Translation machinery-associated protein 22, from the fungus Neosartorya fischeri, was the target of an 80-residue helical minibinder. The site combined a patch of aromatic and aliphatic side chains with a helical stretch rich in alanine, lysine and glutamate.

Target sequence: MAEVAQNSPAEVQAKQVVYCGVCTLPPEYCEFGGTAKKCEEWLKDNHADLYQRLYSEEALSSNLSELSVSVRERAAKDAAKKEAKAAAAEARDAERKAAAKVQIKRVERNKRKHVTVITGLEVHGLENKKVAKELGKKFATGSSVTKSPAGVEEITVQGDVSEDVQEWLLELYGKEIPESNIELVEDKKKKASG

Starting binder: QSYYERRREFIREIIRELVPLLLEYGGRIEEVREKAERMYRKASPENRRFFEEFRDHLLLNRPNSENAKAMRELLDEVLQ

Predicted structure:
Amino acid sequence: MAEVAQNSPAEVQAKQVVYCGVCTLPPEYCEFGGTAKKCEEWLKDNHADLYQRLYSEEALSSNLSELSVSVRERAAKDAAKKEAKAAAAEARDAERKAAAKVQIKRVERNKRKHVTVITGLEVHGLENKKVAKELGKKFATGSSVTKSPAGVEEITVQGDVSEDVQEWLLELYGKEIPESNIELVEDKKKKASG
Amino acid sequence: QSYYERRREFIREIIRELVPLLLEYGGRIEEVREKAERMYRKASPENRRFFEEFRDHLLLNRPNSENAKAMRELLDEVLQ
Repeated sequence: MAEVAQNSPAEVQAKQVVYCGVCTLPPEYCEFGGTAKKCEEWLKDNHADLYQRLYSEEALSSNLSELSVSVRERAAKDAAKKEAKAAAAEARDAERKAAAKVQIKRVERNKRKHVTVITGLEVHGLENKKVAKELGKKFATGSSVTKSPAGVEEITVQGDVSEDVQEWLLELYGKEIPESNIELVEDKKKKASG
Repeated sequence: QSYYERRREFIREIIRELVPLLLEYGGRIEEVREKAERMYRKASPENRRFFEEFRDHLLLNRPNSENAKAMRELLDEVLQ
């Protein structure tokens, strides 16, 4: 194929690509990296000319006027539908998290011997292994992650420390877990025949 | 994973696989086009929809970027 002497390729060749120092994508694509606010700040601080080209009100207004009306209408309608769906999904997830309970259960094993069982931390973004390690350290007792019969992960702390665990969680993780979402519960079931 | 997490991950994959090739070839569109067409052909129906959503997003939000224009034109050809 001897299709040389095209002028268009030469205009594209020597492009210098800027990569965002936050998300590592080219700045035109930073919203797909998940850190859009930090990426915008980085671009403003490090490449002010490109920032102005991508984010100024004049650039946004000019971009809209250069698009064909039919393409813009189609894309705007589809984008609005998808944005609404995403917002609804996020609202449902936020509602679920706000209503999710962290249960701290006091379980009597036998006379005077108790364990404290904690469930529900995962929904609030906490890692059970990490919290179990911290609890064992804090209360100087055995603390481990186990699975309930229902297959749900839970933390079992040796001893009758349910109120102390609640205070500890609120002190360290009160931003992640509202006080209203923590329930203290007693396990009423105990084998009487033993 | 949510729909938007899957969309973001796949669009990031498109960007990471195709943008360097677009820039390295500087108008040698054939190799980039072949790769983009393979990615599209192998993609699930959901991921093919993400190609279209990505193209529309660039049209609305990055019409004046030369990098985004090249990507948009490539995506137009793949979606035909």

All structures and changes in binding described here were computed, and none was measured. At the start, the binder's first and third helices gathered around target Tyr29 and Phe32. Each variant was built on the best design so far, called the template, and compared with it. Replaced residues always belong to the binder.

The variant with phenylalanine in place of Leu23 probably bound the target better, according to the prediction. Both side chains rested on target Val17 from the first helix, but the new residue added a backbone-to-backbone hydrogen bond with target Lys15. The ring may have helped seat the main chain there. This became the template.

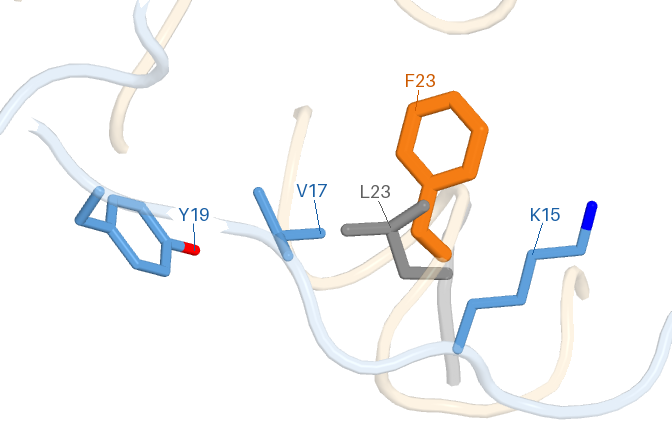
Phenylalanine (orange) in place of Leu23 (gray), with target Lys15, Val17 and Tyr19 in blue. In every panel, a dashed line is a polar contact in that particular model; the discussion ignores those that don't recur across predictions.

With arginine in place of Leu60, threonine in place of Asn64 and isoleucine in place of Met71, predicted affinity slipped. Leu60, on the third helix, had covered target Arg72, Ala75 and Ala76. The binder moved, pairing the arginine with target Glu171 and the threonine with target Glu57. These polar links apparently did not repay the lost packing, and the template stayed.

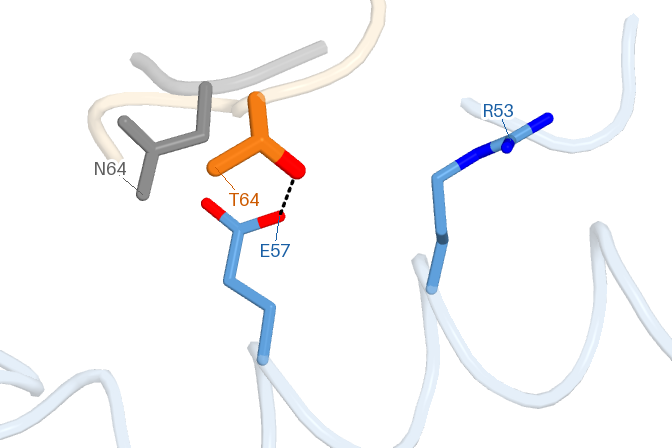
Threonine in place of Asn64 near target Arg53 and Glu57, with the old binder overlaid on the new pose.

In the model, arginine in place of Tyr4, methionine in place of Phe23 and alanine in place of Glu24 appeared to improve binding. Near the start of the first helix, tyrosine had hydrogen-bonded to target Glu83, whereas the positively charged arginine formed salt bridges with both Glu83 and Glu90. Methionine kept the backbone bond and lay against target Lys15 and Val17, while alanine gave up contacts with target Val17 and Tyr19. The pose changed, and all three replacements entered the template.

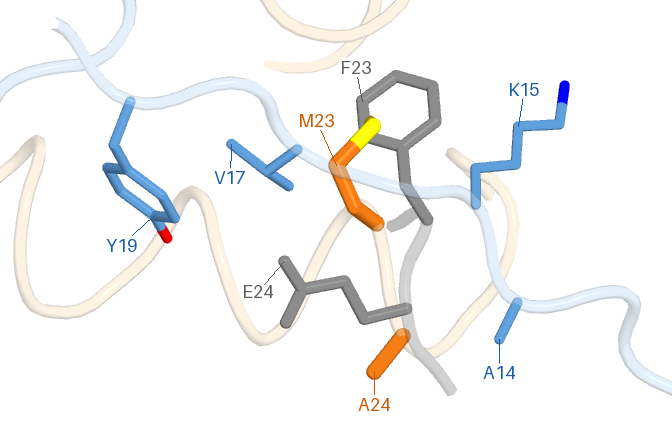
Methionine in place of Phe23 and alanine in place of Glu24, with target Ala14, Lys15, Val17 and Tyr19.

The variant with lysine in place of Leu60 was predicted to bind less avidly than the template. Leucine had sat on target Ala75 and Ala76, but lysine found no lasting partner. Alanine's methyl group offers nothing to a charge, which plausibly explains the loss.

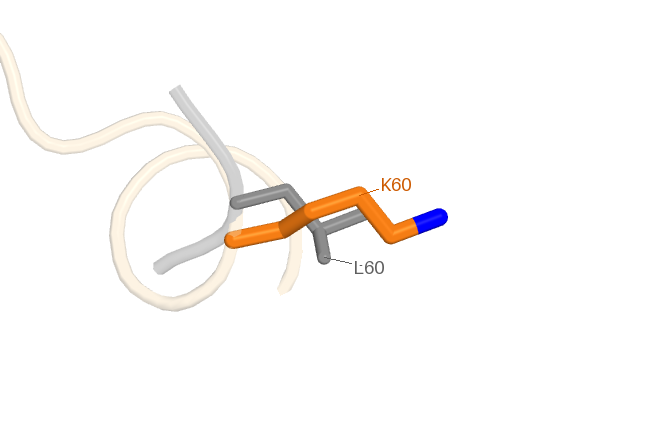
Lysine in place of Leu60, with the old binder overlaid on the new pose and no target residue near enough to draw.

Tyrosine in place of Arg4, glutamate in place of Ala24 and methionine in place of Phe54 gave a variant expected to bind far worse. The salt bridges from position 4 vanished as the binder shifted. Glutamate reached target Pro9, Ala10 and Gln13, and methionine still met target Tyr29 and Phe32. The missing arginine was a likely cause, though this variant did not isolate it.

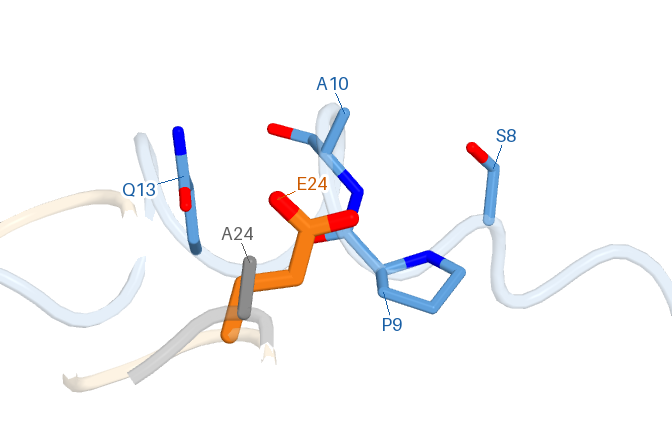
Glutamate in place of Ala24 near target Pro9, Ala10 and Gln13, with the old binder overlaid on the new pose.

Where tyrosine stood in place of Arg4, tryptophan in place of Ile15 and tyrosine in place of Pro63, computed affinity fell sharply. Besides the arginine's salt bridges, the template had Ile15 against target Pro26 and Tyr29, and Pro63 against target Glu28. The variant could not be placed reliably, so there were no new contacts to interpret.

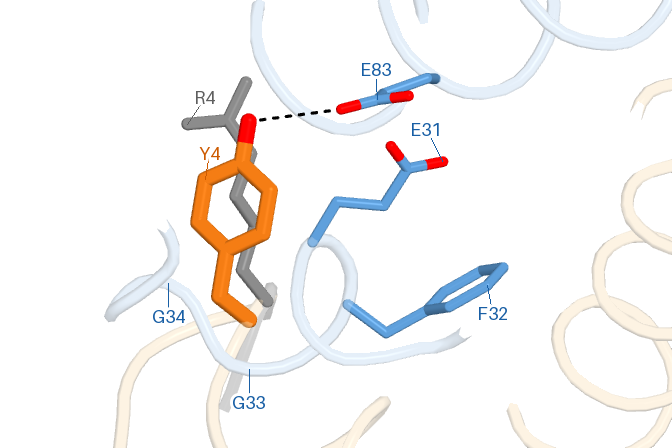
Tyrosine in place of Arg4 with target Glu31, Phe32 and Glu83, the old binder overlaid on the new pose.

Tyrosine in place of Arg4, leucine in place of Met23 and glycine in place of Asn64 appeared to leave the modelled binder much worse at binding. The old residues had bonded to target Glu83 and Glu90, Lys15, and Arg53, respectively. Again, the pose was too uncertain to show what survived.

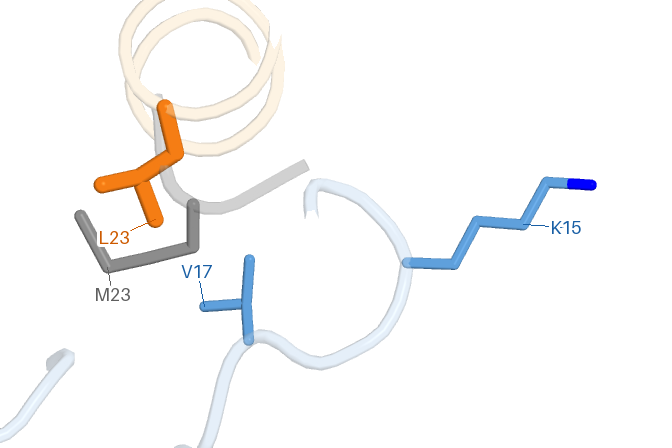
Leucine in place of Met23, with target Lys15 and Val17.

A variant with alanine in place of Arg7, glutamate in place of Ala24 and lysine in place of Leu60 was expected to bind less tightly than the template. It lost both Arg7's salt bridge to target Glu83 and Leu60's hold on the target alanines, while the glutamate only grazed target Ala14 and Lys15. Either loss could have mattered.

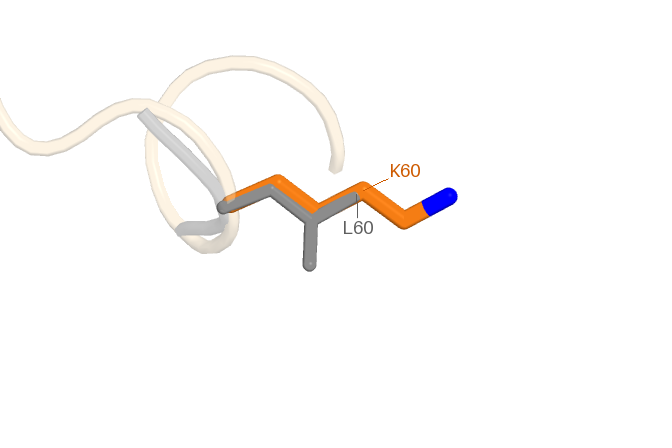
Lysine in place of Leu60, with the old binder superimposed on the new pose and no target residue within drawing range.

With aspartate in place of Gly26, tryptophan in place of Leu60 and histidine in place of Arg62, the prediction pointed to worse binding. In a shifted pose, tryptophan lay farther along the target helix, on Ala84, Lys85 and Ala88. Histidine traded a salt bridge with target Glu66 for hydrogen bonds to target Leu54 and Tyr55, and aspartate had no stable partner. New contacts did not guarantee a better interface.

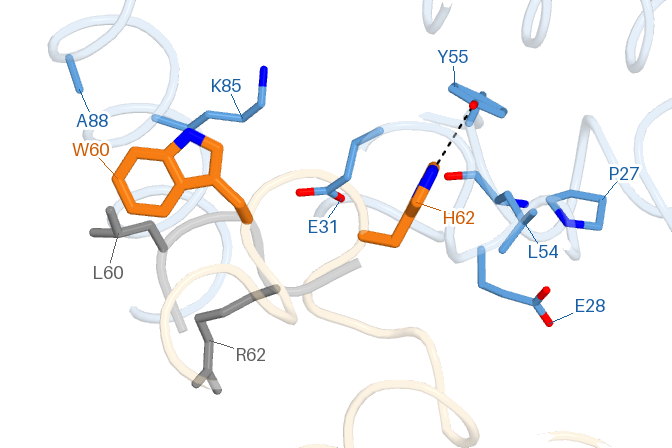
Histidine in place of Arg62 and tryptophan in place of Leu60 near target Leu54, Tyr55, Lys85 and Ala88, with the old binder overlaid on the new pose.

With leucine in place of Met23, leucine in place of Asp56 and histidine in place of Asn67, predicted affinity dropped steeply. Position 23 lost its backbone bond to target Lys15, and position 67 its hydrogen bond to target Glu28. As the binder moved, position 56 exchanged a salt bridge with target Lys82 for contact with Arg74. No single replacement could be blamed.

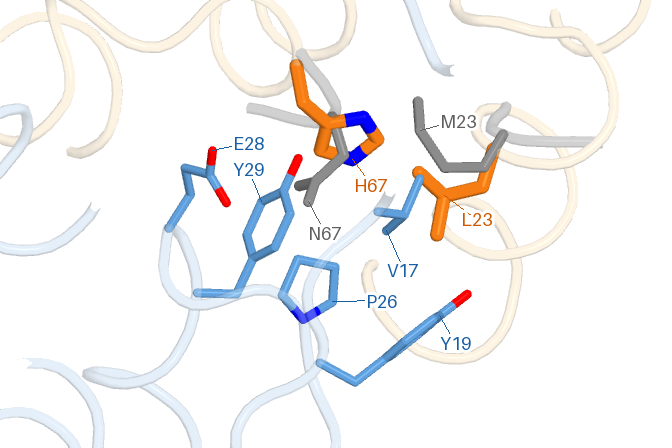
Leucine in place of Met23 and histidine in place of Asn67 near target Val17, Tyr19, Glu28 and Tyr29, with the old binder overlaid on the new pose.

In the model, threonine in place of Gly26, leucine in place of His57 and aspartate in place of Asn64 seemed to weaken binding. Leucine still touched target Phe32, but its nonpolar side chain could not reproduce histidine's hydrogen bond to target Glu31. Neither new loop residue held on to the target.

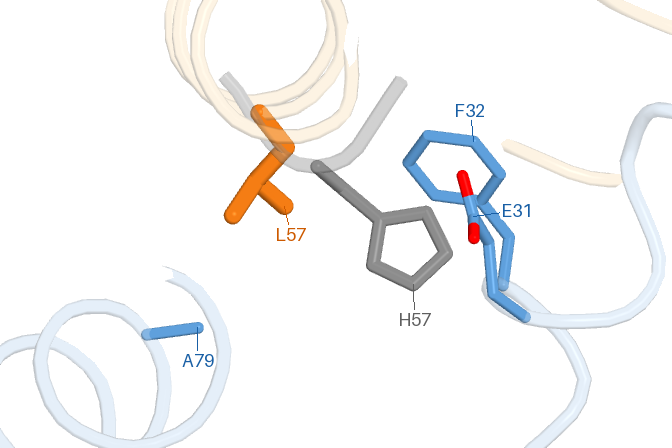
Leucine in place of His57, with target Glu31, Phe32 and Ala79.

The variant with tyrosine in place of each of Met23, Arg62 and Ser65 was predicted to bind less avidly than the template. All three rings found partners, including target Glu28, but the binder shifted. Arg62's salt bridge and the hydrogen bond from binder Ser2 to target Glu90 disappeared, perhaps outweighing the added packing.

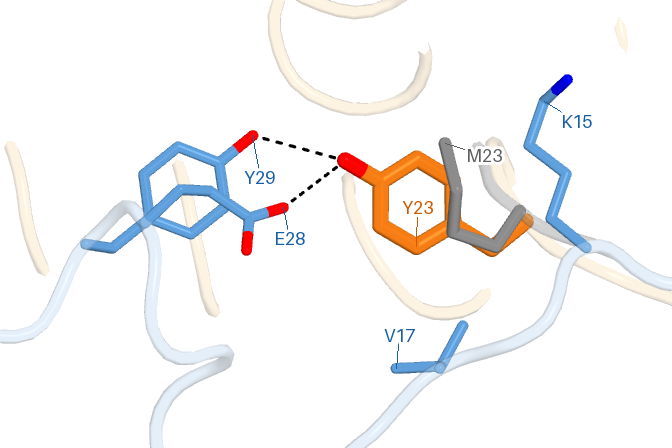
Tyrosine in place of Met23, with target Lys15, Val17, Glu28 and Tyr29.

Tyrosine in place of Ser2, glutamine in place of Arg28 and tyrosine in place of His57 probably made binding worse, as modelled. The tyrosines lay against target Glu90 and Glu31, respectively, without the hydrogen bonds their predecessors had made. Shorter polar side chains may fit these acids better. Glutamine gave up only a glancing contact with target Val12.

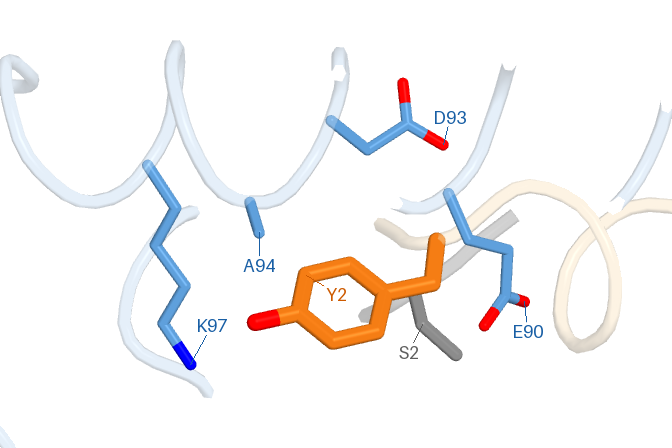
Tyrosine in place of Ser2, with target Glu90, Asp93, Ala94 and Lys97.

Where tyrosine in place of Arg4 was the only replacement, computed affinity plunged. The neutral ring touched target Glu83 but could not form the salt bridges to Glu83 and Glu90, and the binder moved. This isolated the arginine's value, and suggested that its removal had contributed to the earlier large losses involving it.

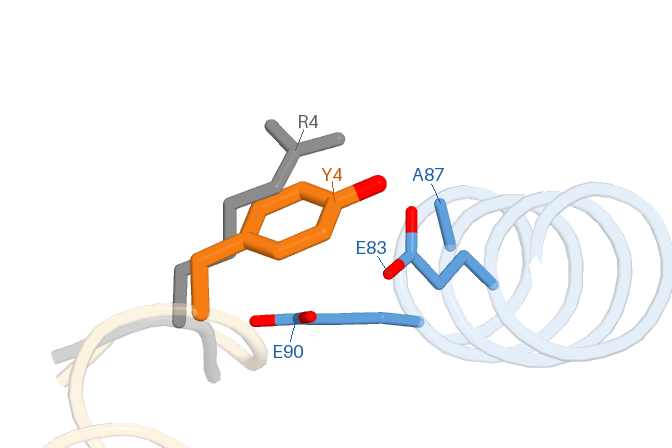
Tyrosine in place of Arg4, with target Glu83, Ala87 and Glu90.

Glutamate in place of Ala24, glutamate in place of Arg49 and leucine in place of Asp56 appeared to leave the modelled binder better at binding. On the third helix, Arg49 had lacked a steady partner, whereas glutamate formed salt bridges with target Lys82 and Lys85. Leucine surrendered aspartate's bridge to Lys82 but spread across target Ala75, Asp78, Ala79 and Lys82. Position 24 made no lasting contact. The same leucine had appeared in a much poorer variant, so any benefit may depend on its companions. All three replacements joined the template.

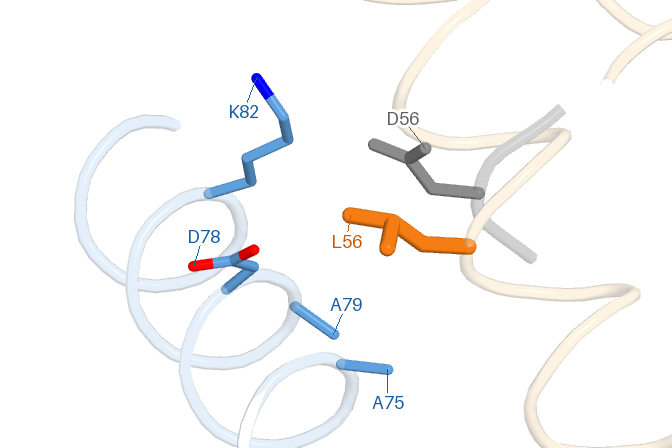
Leucine in place of Asp56, with target Ala75, Asp78, Ala79 and Lys82.

The variant with aspartate in place of Arg62 was expected to bind far less avidly than the template. This loop arginine had paired with target Glu66, while aspartate merely brushed target Asn63. A short, negative side chain presumably suited that acidic partner poorly.

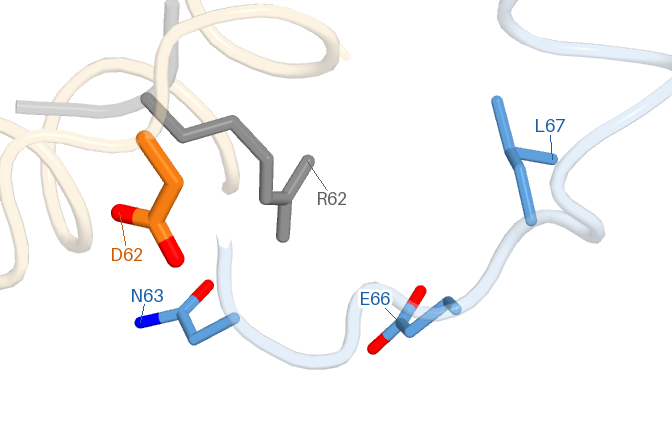
Aspartate in place of Arg62, with target Asn63, Glu66 and Leu67.

With methionine in place of both Leu21 and Phe54, and histidine in place of Asn67, the variant was predicted to bind worse. Position 54 kept target Tyr29 but lost Phe32, and position 67 kept its hydrogen bond to target Glu28 but lost the one to Tyr29. Position 21 remained out of steady contact. A looser hold on the aromatic patch may explain why the template prevailed.

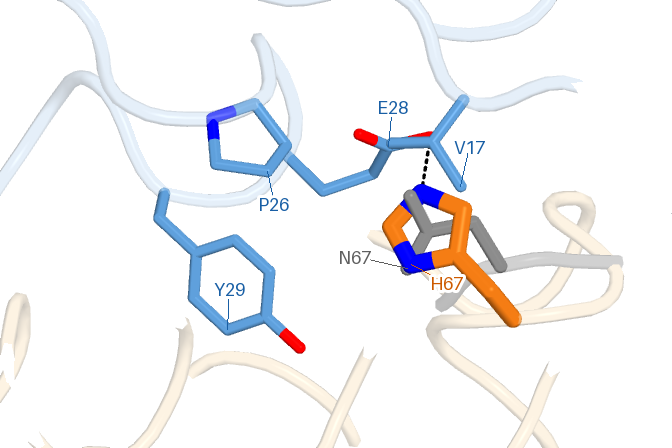
Histidine in place of Asn67, with target Val17, Pro26, Glu28 and Tyr29.

The best design overall carried arginine in place of Tyr4, methionine in place of Leu23, glutamate in place of Arg49 and leucine in place of Asp56, with Glu24 restored. It was predicted to bind far better than the starting binder, through a confidently modelled interface.

Final binder: QSYRERRREFIREIIRELVPLLMEYGGRIEEVREKAERMYRKASPENREFFEEFRLHLLLNRPNSENAKAMRELLDEVLQ

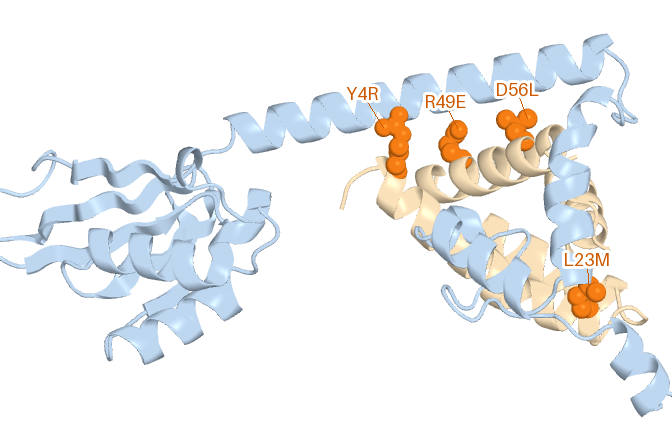
The final complex, with the target pale blue, the binder pale orange and side chains that differ from the start as orange spheres.

The predictions favored a binder with a nonpolar center and matched charges around it. Binder Ile11, Ile15 and Phe54 covered the patch around target Tyr29 and Phe32, binder Leu56 and Leu60 lay on the target's helical alanines, and binder Met23 rested on target Lys15 and Val17. Among the charges, the clearest evidence supported arginine at position 4, facing target Glu83 and Glu90, and at position 62, facing target Glu66. Glutamate at position 49, opposite target Lys82 and Lys85, and hydrogen bonding from binder Ser2, His57 and Asn67 also looked useful, though these were tested only in combinations.

The replacements the predictions most clearly advised against were tyrosine at binder position 4, lysine at 60 and aspartate at 62. They also disfavored combinations that added bulky rings at the expense of existing hydrogen bonds or salt bridges.